# Sequential edits to a nanobody against a halobacterial cupin domain-containing protein

The target is a cupin domain-containing protein from Halobacteria, and the binder is a nanobody. Residues are numbered sequentially along each chain as shown.

Target sequence: MSDEPNEAREPRESHTSRIVRPADDWTGESDDGSRWKRLAQLAGGDRLGCTLEELLPGHDPLPYHYHTANEEAMYVLDGRGTLRTPAGEAEVRAGDYVSFPVGEDGAHTVENASQTPLRYLAVSTMIEPDVVVYPDEETLCVNVGAAPGRPRGEFTLRKSFSMRDGSDV

Starting nanobody sequence: EVQLVESGGGVVQPGGSLRLSCAASGSTGVVSAMAWYRQAPGKQRELVALIKSNGTTTSADSVKGRFTISRVNAKDTVYLQMNSLRPEDTALYYCYMKFAYDHESDDYWGQGTLVTVSS

The predicted pose of the binder on its target:
């Protein structure tokens, strides 16, 4: 099934409709077909992030990480996922809510090891500056001008550092 | 921005060994994948070996047992150890790195380093 946009359609104005509808375009798509729609950004939000996530089976998950300034959460809409946290691995499924607090206890990554799409809302604060810590890669990443749920722009500063010896990576 | 600098290419006899290296500068986000690709004259660029951030590796069937990809965690550096080289391994070898942050990712390619296997 394909919903190719009509070539004759005029671009939508960038005025703030506070409603994002299922038929509105996806914000992005990865090589494996997984998609996301940045609901809060599209609806004019700038402090509360909310992204509709669709992860296809076999999608490469985001690296295991936590934030130093931003709290995150997820709410599963459909399908099943495998969640890794400091407590270990757990299955998440429709109706489940998971909190990812600021700091090490909020470290997480989600993958879809099932046979059907996983759909969930990714919710966050949008505080900057923020440091994202990637324990498996022993790397930290400083971000200014971007936040969870708000992509980088012209004035974003983003710089990564190795945790092992303090050298830049 | 991020720049990839490759080294280690050259001319080697059949059966010989070479070690390619590639280092990134100006990093942003975290490296989620590093790889080596190659392109022989008149052929499509093909994956040689890939290493993910979790250490998982994959290799093309044509190089399994002969080539080993590895990385240095403290730096965004990837190596390709090439043993038992054959004339058909002659190609321009490209470093590839994927840097990710959230749903944002950027793919970077090196300029290539030439490997020639000949007597």
């Amino acid at each position: 099934m394909s919903d190719e946009p009509n070539e004759a359609r005029e671009p939508r104005e960038s005025h703030t409709s506070r409603i994002v509808r299922p038929a509105d375009d996806w914000t992005g798509e990865s090589d494996d077909g997984s998609r996301w729609k940045r609901l809060a950004q599209l609806a004019g939000g700038d402090r509360l992030g909310c992204t509709l996530e669709e992860l296809l089976p076999g999608h490469d998950p985001l690296p295991y990480h936590y934030h130093t300034a931003n709290e995150e959460a997820m709410y599963v809409l459909d399908g099943r996922g495998t969640l890794r946290t400091p407590a270990g691995e757990a299955e998440v499924r429709a109706g489940d809510y998971v909190s990812f607090p600021v700091g090490e206890d909020g470290a997480h990554t989600v993958e879809n090891a099932s046979q059907t799409p996983l759909r969930y809302l990714a919710v966050s604060t949008m505080i900057e500056p923020d440091v994202v810590v990637y324990p498996d890669e022993e790397t930290l990443c400083v971000n200014v001008g971007a936040a969870p749920g708000r992509p980088r722009g012209e004035f974003t500063l983003r710089k990564s550092f190795s945790m092992r010896d303090g050298s830049d990576v | 921005e991020v720049q990839l600098v490759e080294s280690g290419g050259g001319v080697v006899q059949p059966g010989g060994s070479l070690r390619l290296s590639c280092a990134a500068s100006g990093s942003t986000g975290v490296v989620s994948a590093m790889a080596w690709y190659r392109q022989a004259p008149g052929k499509q660029r093909e994956l040689v070996a890939l290493i993910k951030s979790n250490g998982t590796t994959t290799s093309a069937d044509s190089v399994k047992g002969r080539f080993t990809i590895s990385r240095v965690n403290a730096k965004d550096t990837v190596y390709l150890q090439m043993n038992s080289l054959r004339p058909e391994d002659t190609a321009l070898y490209y470093c590839y790195m994927k840097f990710a942050y959230d749903h944002e990712s950027d793919d970077y390619w090196g300029q290539g380093t030439l490997v020639t296997v000949s007597s």

No binding was measured for anything described here: the structures and the outcomes alike are computed predictions.

1. Two edits were made to the binder: threonine in place of Gly29, in CDR1, and isoleucine in place of Asp102, in CDR3. The predicted outcome for binding was a decline, so the starting design remained the parent sequence. In the parent, the backbone of Gly29 hydrogen-bonded to the target's Ser160, and Asp102 formed a salt bridge with the target's Arg38. The model gave no reliable placement for the edited binder, so its new contacts can't be read. One likely factor is charge: isoleucine has none, and can't pair with an arginine. The edits came together, so the loss can't be divided between them.

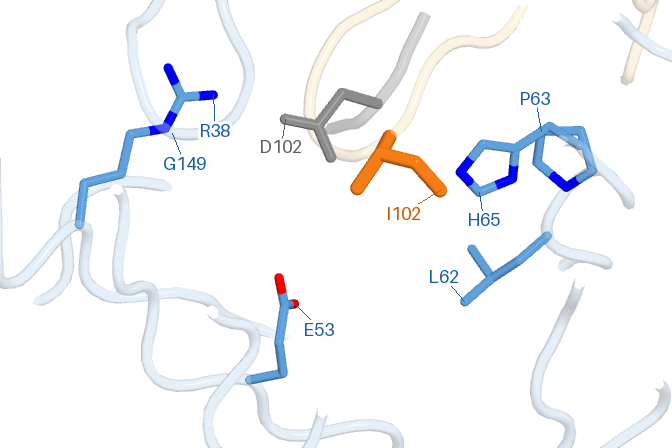
Isoleucine in place of Asp102, with the old side chain in gray, the new one in orange and target residues including Arg38, Glu53 and Pro63 in blue. Here and below, any dashes link polar atoms that lie close in one sampled model; the text follows the consensus of the predictions, so the two can differ.

2. Here's the takeaway for leucine in place of Gly29 and arginine in place of Val31, both in CDR1: binding was predicted to deteriorate. The parent sequence stayed as it was. Val31 had no steady contact with the target, while Arg31 settled against the target's Pro63, Tyr134 and Glu137. That is the patch neighboring Val30 had used, and Val30 lost its hold on Pro63 and Tyr134. The binder also shifted, giving up the Gly29 backbone hydrogen bond to Ser160 and the salt bridge between Asp102 and the target's Arg38. The new arginine probably displaced good contacts rather than adding to them, though leucine at 29 may share the blame.

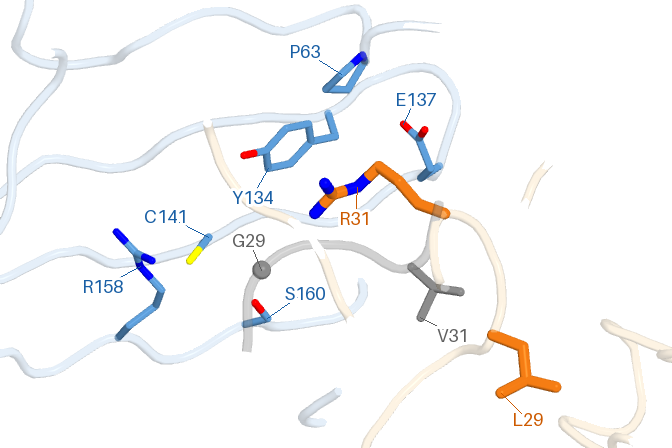
Arginine in place of Val31 and leucine in place of Gly29, near the target's Pro63, Tyr134, Glu137 and Ser160.

3. Carrying tyrosine in place of Lys98 and leucine in place of His103, both in CDR3, the binder was predicted to be a much weaker one than the parent sequence, which was kept. Lys98 had only grazed the target's Asp31. His103 did more, lying against the target's Trp36 and Glu53 and hydrogen-bonding to Glu53. The edited binder had no dependable modelled pose, so what replaced those contacts is unknown. Leucine's side chain can't hydrogen-bond, which may explain part of the drop, but the pair doesn't show how much each edit cost.

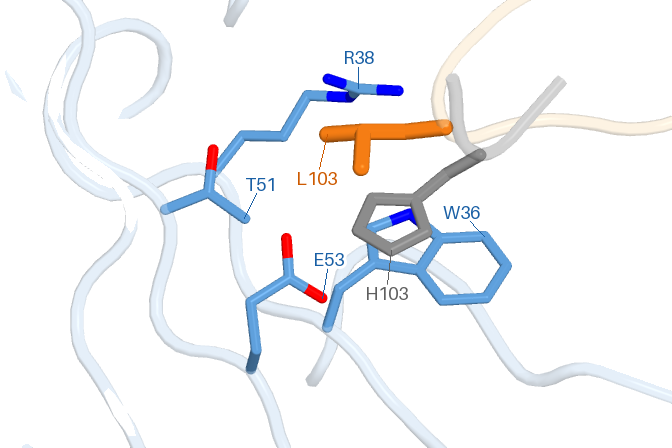
Leucine in place of His103, laid onto the earlier design's pose, with the target's Trp36, Arg38, Thr51 and Glu53.

4. Next came isoleucine in place of Ala33, in CDR1, and tyrosine in place of Asp102, in CDR3. Verdict: an impaired binder, by prediction, and the parent sequence was unchanged. Ile33 gained contact with the target's Asp60, where Ala33 had none, but a greasy side chain has little to offer an acidic one. Tyr102 lay against the target's His67 and Pro148, and in exchange the salt bridge between Asp102 and the target's Arg38 was gone. His103 also lost its contact with the target's Trp36. The new surface contact apparently didn't repay those losses, though the two edits can't be separated.

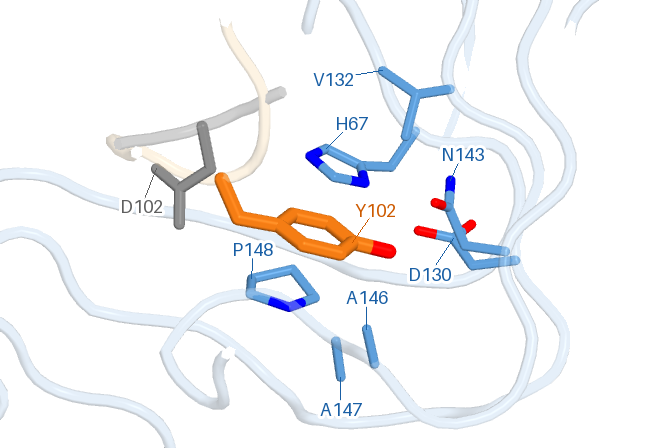
Tyrosine in place of Asp102, with target residues including His67, Val132, Asn143 and Pro148.

5. With glycine in place of Asn54, in CDR2, the association of this binder with the target was predicted to improve. This edit was carried forward, and the parent sequence now had Gly54. Neither the old asparagine nor the new glycine made steady contact with the target, so the contacts don't explain the gain. Glycine is the most flexible residue and is often found in tight turns, so the edit may have helped the loop take a suitable shape, but that is only a guess.

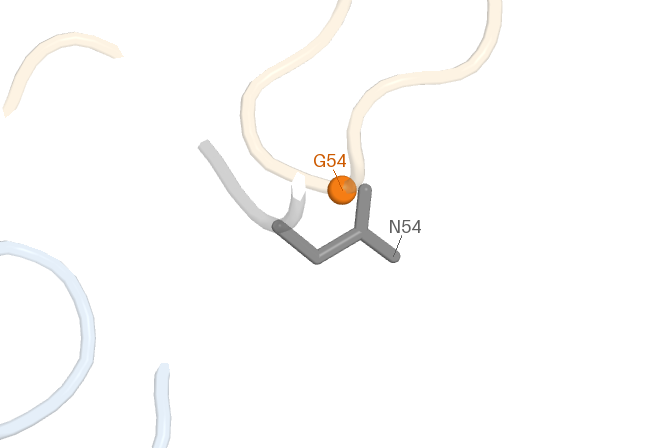
Glycine in place of Asn54, with no target residue close enough to be drawn.

6. Binding after threonine in place of Ser53, in CDR2, and arginine in place of Tyr101, in CDR3, was predicted to be much weaker. Both edits were dropped. In the parent, Ser53 only brushed the target's Glu137. Tyr101 was far busier, resting against the target's Val132, Cys141, Asn143 and Arg158 and hydrogen-bonding to Asn143. The edited design had no trustworthy pose to compare. A plausible reason for the fall is charge, since an arginine at 101 would sit near the target's own Arg158 and the two would repel. Threonine's share remains open.

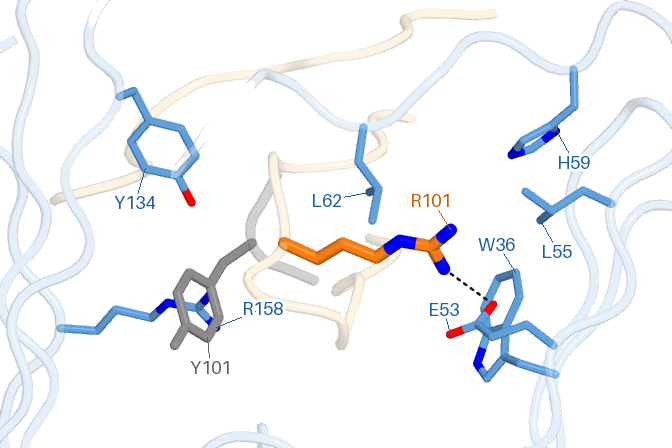
Arginine in place of Tyr101, with target residues including Trp36, Glu53, Tyr134 and Arg158.

7. One change was made to the binder: glycine in place of Asp106, in CDR3. The predicted outcome was a decline, and the parent sequence kept its aspartate. Asp106 had formed a salt bridge with the target's Arg152, while Gly106 had no steady contact with the target at all. This was a single edit, so the loss belongs to it alone. The likeliest reason is the missing negative charge: glycine has no side chain with which to answer an arginine.

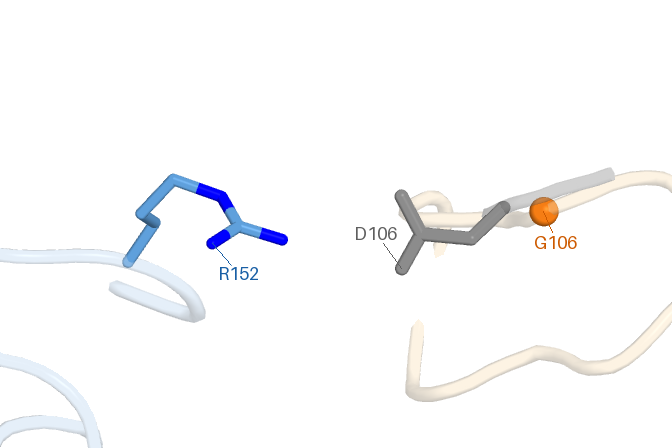
Glycine in place of Asp106, beside the target's Arg152.

8. Here's the takeaway for methionine in place of Tyr101 and aspartate in place of Glu104, both in CDR3: binding was predicted to deteriorate badly, and neither edit was kept. Tyr101 had its contacts with the target's Val132, Cys141, Asn143 and Arg158. Glu104 formed salt bridges with the target's Arg152 and Arg158, hydrogen-bonded to the backbone of Arg152 and touched Pro151. No reliable pose came out for the edited binder. Methionine gives up tyrosine's hydroxyl and its aromatic ring, and aspartate is shorter than glutamate. Either could have hurt, and this pair can't say which did.

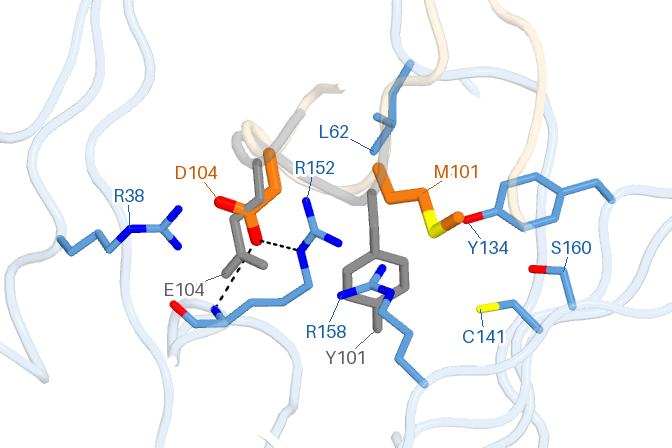
Methionine in place of Tyr101 and aspartate in place of Glu104, with target residues including Cys141, Arg152 and Arg158.

9. Carrying isoleucine in place of Val30, in CDR1, and tryptophan in place of His103, in CDR3, the binder was predicted to be far weaker than the parent sequence, which stood. Ile30 kept valine's contacts with the target's Pro63, Tyr134 and Glu137 and added Thr139. Trp103 left Trp36 and Glu53 for a broad new set of target residues, among them Thr51, Glu72, Val123 and Pro148, with a hydrogen bond to Glu72. The whole pose moved with it. Asp102 lost its salt bridge with the target's Arg38 and ended up near Glu72, where like charges repel. Tryptophan was probably too bulky for histidine's place, and its many new contacts didn't make up for the shift.

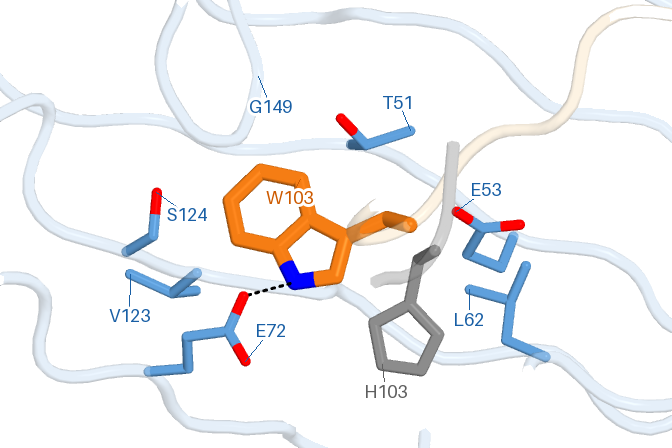
Tryptophan in place of His103, with the old binder laid onto the new pose, and target residues including Thr51, Glu72, Val123 and Gly149.

10. Next came asparagine in place of Ser27, in CDR1, and tryptophan in place of Tyr101, in CDR3. Verdict: an impaired binder, by prediction, and the parent sequence was retained. Ser27 had shared a backbone-to-backbone hydrogen bond with the target's Ser160, and Asn27 made only slight contact with Lys159 and Val169. Trp101 stayed against the target's Arg158 and reached Arg152, but it lost Val132, Cys141 and Asn143, including the hydrogen bond to Asn143. The larger ring probably didn't fit where tyrosine had. The change at 27 may also have contributed.

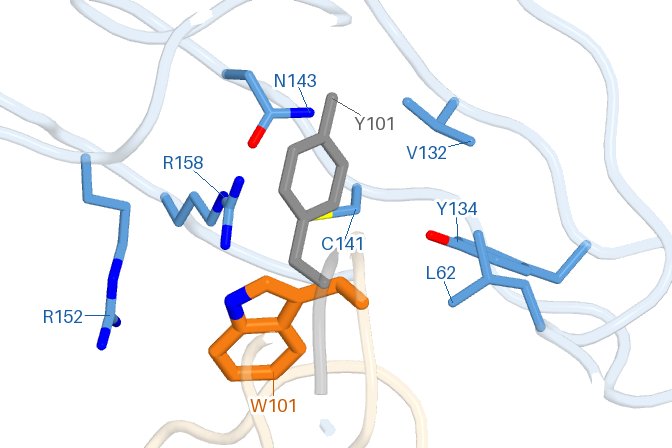
Tryptophan in place of Tyr101, with target residues including Val132, Cys141, Asn143, Arg152 and Arg158.

11. With glutamate in place of Ser27, in CDR1, and arginine in place of Lys98, in CDR3, the association of this binder with the target was predicted to deteriorate. The parent sequence didn't change. Glu27 lay against the target's Lys159 but lost the backbone hydrogen bond to Ser160, and Gly29 lost its own. Arg98 moved its salt bridge from the target's Asp31 to Asp60. The pose shifted too, leaving the binder's Asp107 near Asp31, acid facing acid. That repulsion may be part of the cost, but the contacts don't settle which edit mattered more.

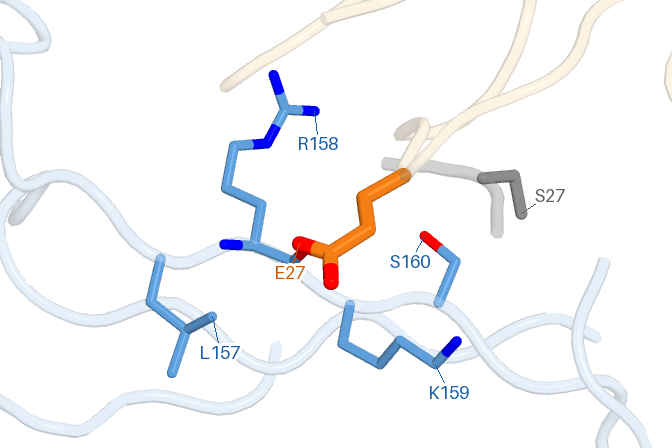
Glutamate in place of Ser27, with the target's Leu157, Arg158, Lys159 and Ser160.

12. Binding after aspartate in place of Glu104, in CDR3, was predicted to be much weaker, and the parent sequence kept its glutamate. This edit, seen earlier beside a change at Tyr101, was now on its own, so a large loss followed from it alone. Glu104 had bridged the target's Arg152 and Arg158. The edited binder had no dependable pose, so the new contacts are unknown. Aspartate has the same charge, so the likely problem is length: its side chain is one carbon shorter and may not reach both arginines.

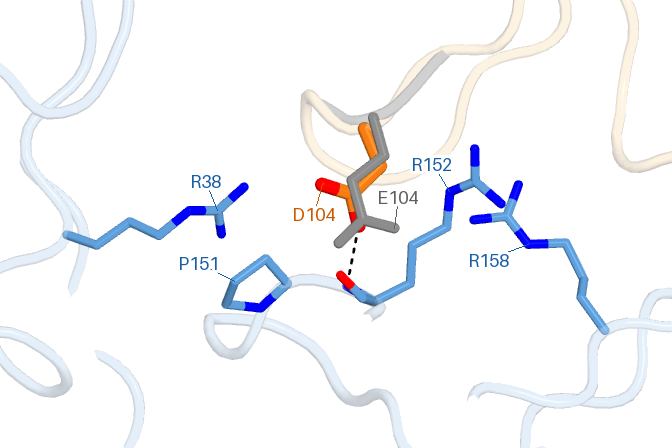
Aspartate in place of Glu104, with the target's Arg38, Pro151, Arg152 and Arg158.

13. A single change was made to the binder: leucine in place of Ser27, in CDR1. The predicted outcome was a decline, and serine stayed in the parent sequence. The backbone-to-backbone hydrogen bond with the target's Ser160 survived the edit, and no other contact was seen to change, so the contacts don't explain the result. Leucine swaps a small polar side chain for a larger greasy one that found no partner on the target, which may be a poor trade.

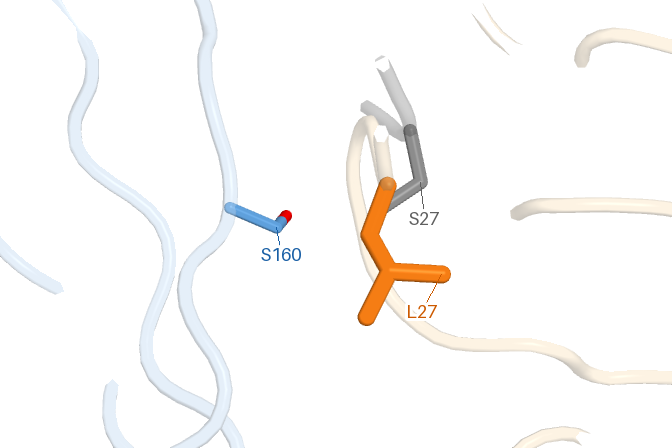
Leucine in place of Ser27, beside the target's Ser160.

14. Here's the takeaway for arginine in place of Lys52, in CDR2, and lysine in place of Ala100, in CDR3: binding was predicted to improve. Both edits were carried forward into the parent sequence. Arg52 kept the salt bridge that Lys52 had made with the target's Asp60. Ala100 had made no steady contact, whereas Lys100 formed a salt bridge with Asp60 and hydrogen-bonded to its backbone. Lys98 now paired with Asp60 as well. Added positive charge around an acidic residue is the likely reason, although the pair doesn't isolate either edit.

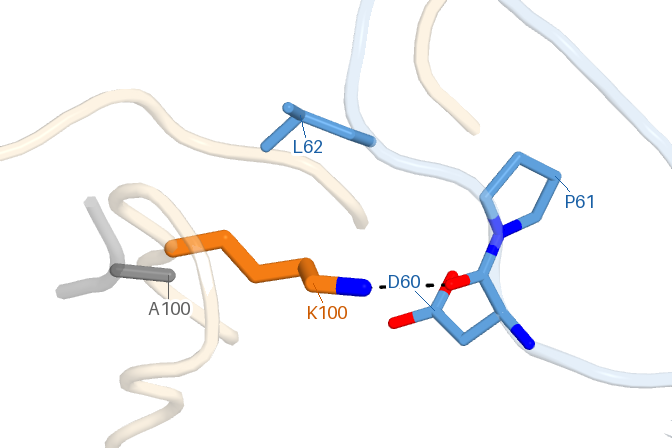
Lysine in place of Ala100, with the target's Asp60, Pro61 and Leu62.

15. Carrying tyrosine in place of Val30, in CDR1, and serine in place of Lys100, in CDR3, the binder was predicted to be much weaker than the parent sequence, which kept both of its residues. Tyr30 held on to the target's Pro63, Tyr134 and Glu137 and gained a hydrogen bond to Glu137. Ser100 had no steady contact, so the salt bridge and hydrogen bond to Asp60 were lost. The pose shifted, and the framework residue Asn73 lost its hydrogen bond to the backbone of the target's Asp136. Losing the positive charge at 100 probably hurt, but tyrosine's effect can't be separated from it.

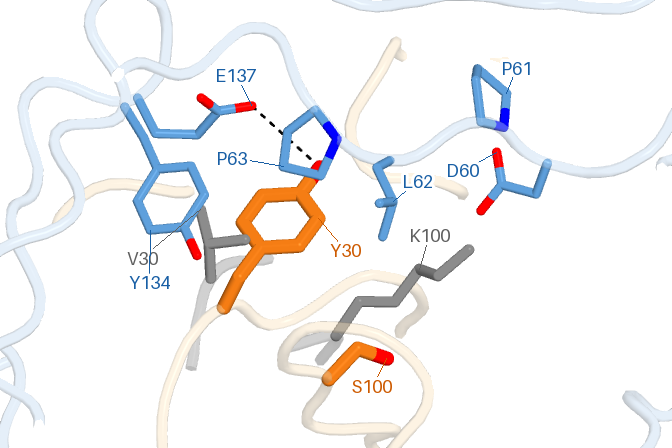
Tyrosine in place of Val30 and serine in place of Lys100, with target residues including Asp60, Pro63, Tyr134 and Glu137.

16. Next came glycine in place of Ser27 and proline in place of Val30, both in CDR1. Verdict: an improved binder, by prediction, and both edits joined the parent sequence. Ser27 had by then been sharing a backbone hydrogen bond with the target's Val169, and Gly27 made no steady contact. Pro30 kept only Tyr134 of valine's three partners. The pose shifted: Thr28 moved from the target's Arg158 to Ser160 and Phe161, and Lys100 came to rest against Asp60. Proline is rigid, so it may have steadied the loop in a better shape, but the contacts alone don't account for the gain, and neither edit can claim it.

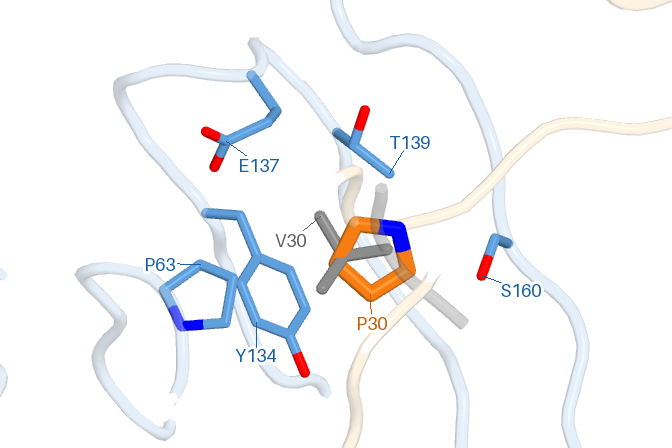
Proline in place of Val30, with the target's Pro63, Tyr134, Glu137, Thr139 and Ser160.

This last design was the overall best, and was predicted to bind far better than the starting one. It carried Gly27, Pro30, Arg52, Gly54 and Lys100. Its modelled interface is only moderately confident.

Final nanobody sequence: EVQLVESGGGVVQPGGSLRLSCAASGGTGPVSAMAWYRQAPGKQRELVALIRSGGTTTSADSVKGRFTISRVNAKDTVYLQMNSLRPEDTALYYCYMKFKYDHESDDYWGQGTLVTVSS

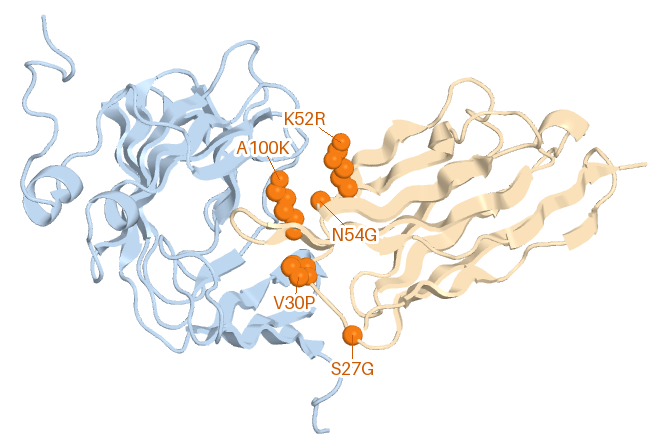
The whole final complex, with the target in pale blue, the binder in pale orange and the side chains that differ from the start as orange spheres.

## What this target wants from a binder

The predictions favor a binder that meets each charge with its opposite. The target's Asp60 calls for positive side chains: in the final model Arg52 and Lys98 form salt bridges with it, and Lys100 hydrogen-bonds to its backbone. The target's Arg152 and Arg158 call for negative ones. Glu104 has the firmest support, since shortening it to aspartate was costly even as a lone edit. Asp106 should also stay acidic, because glycine there weakened predicted binding by itself.

Between these charged spots, the predictions favor tyrosine at 101, near Cys141 and Arg158, over arginine, methionine or tryptophan, and histidine at 103, beside Trp36 and Glu53, over leucine or tryptophan. Aspartate at 102 fared better than isoleucine or tyrosine. All of these alternatives were tried alongside other edits, so the case for each is suggestive rather than proven.

In CDR1, the predictions favor a small residue at 27: leucine alone did worse, and glycine did well in company with Pro30. Glycine at 54 helped by itself, without touching the target. What to avoid is bulk that pushes the binder out of place, greasy side chains where a charge or hydrogen bond was at work, and the assumption that a longer list of contacts means stronger predicted binding.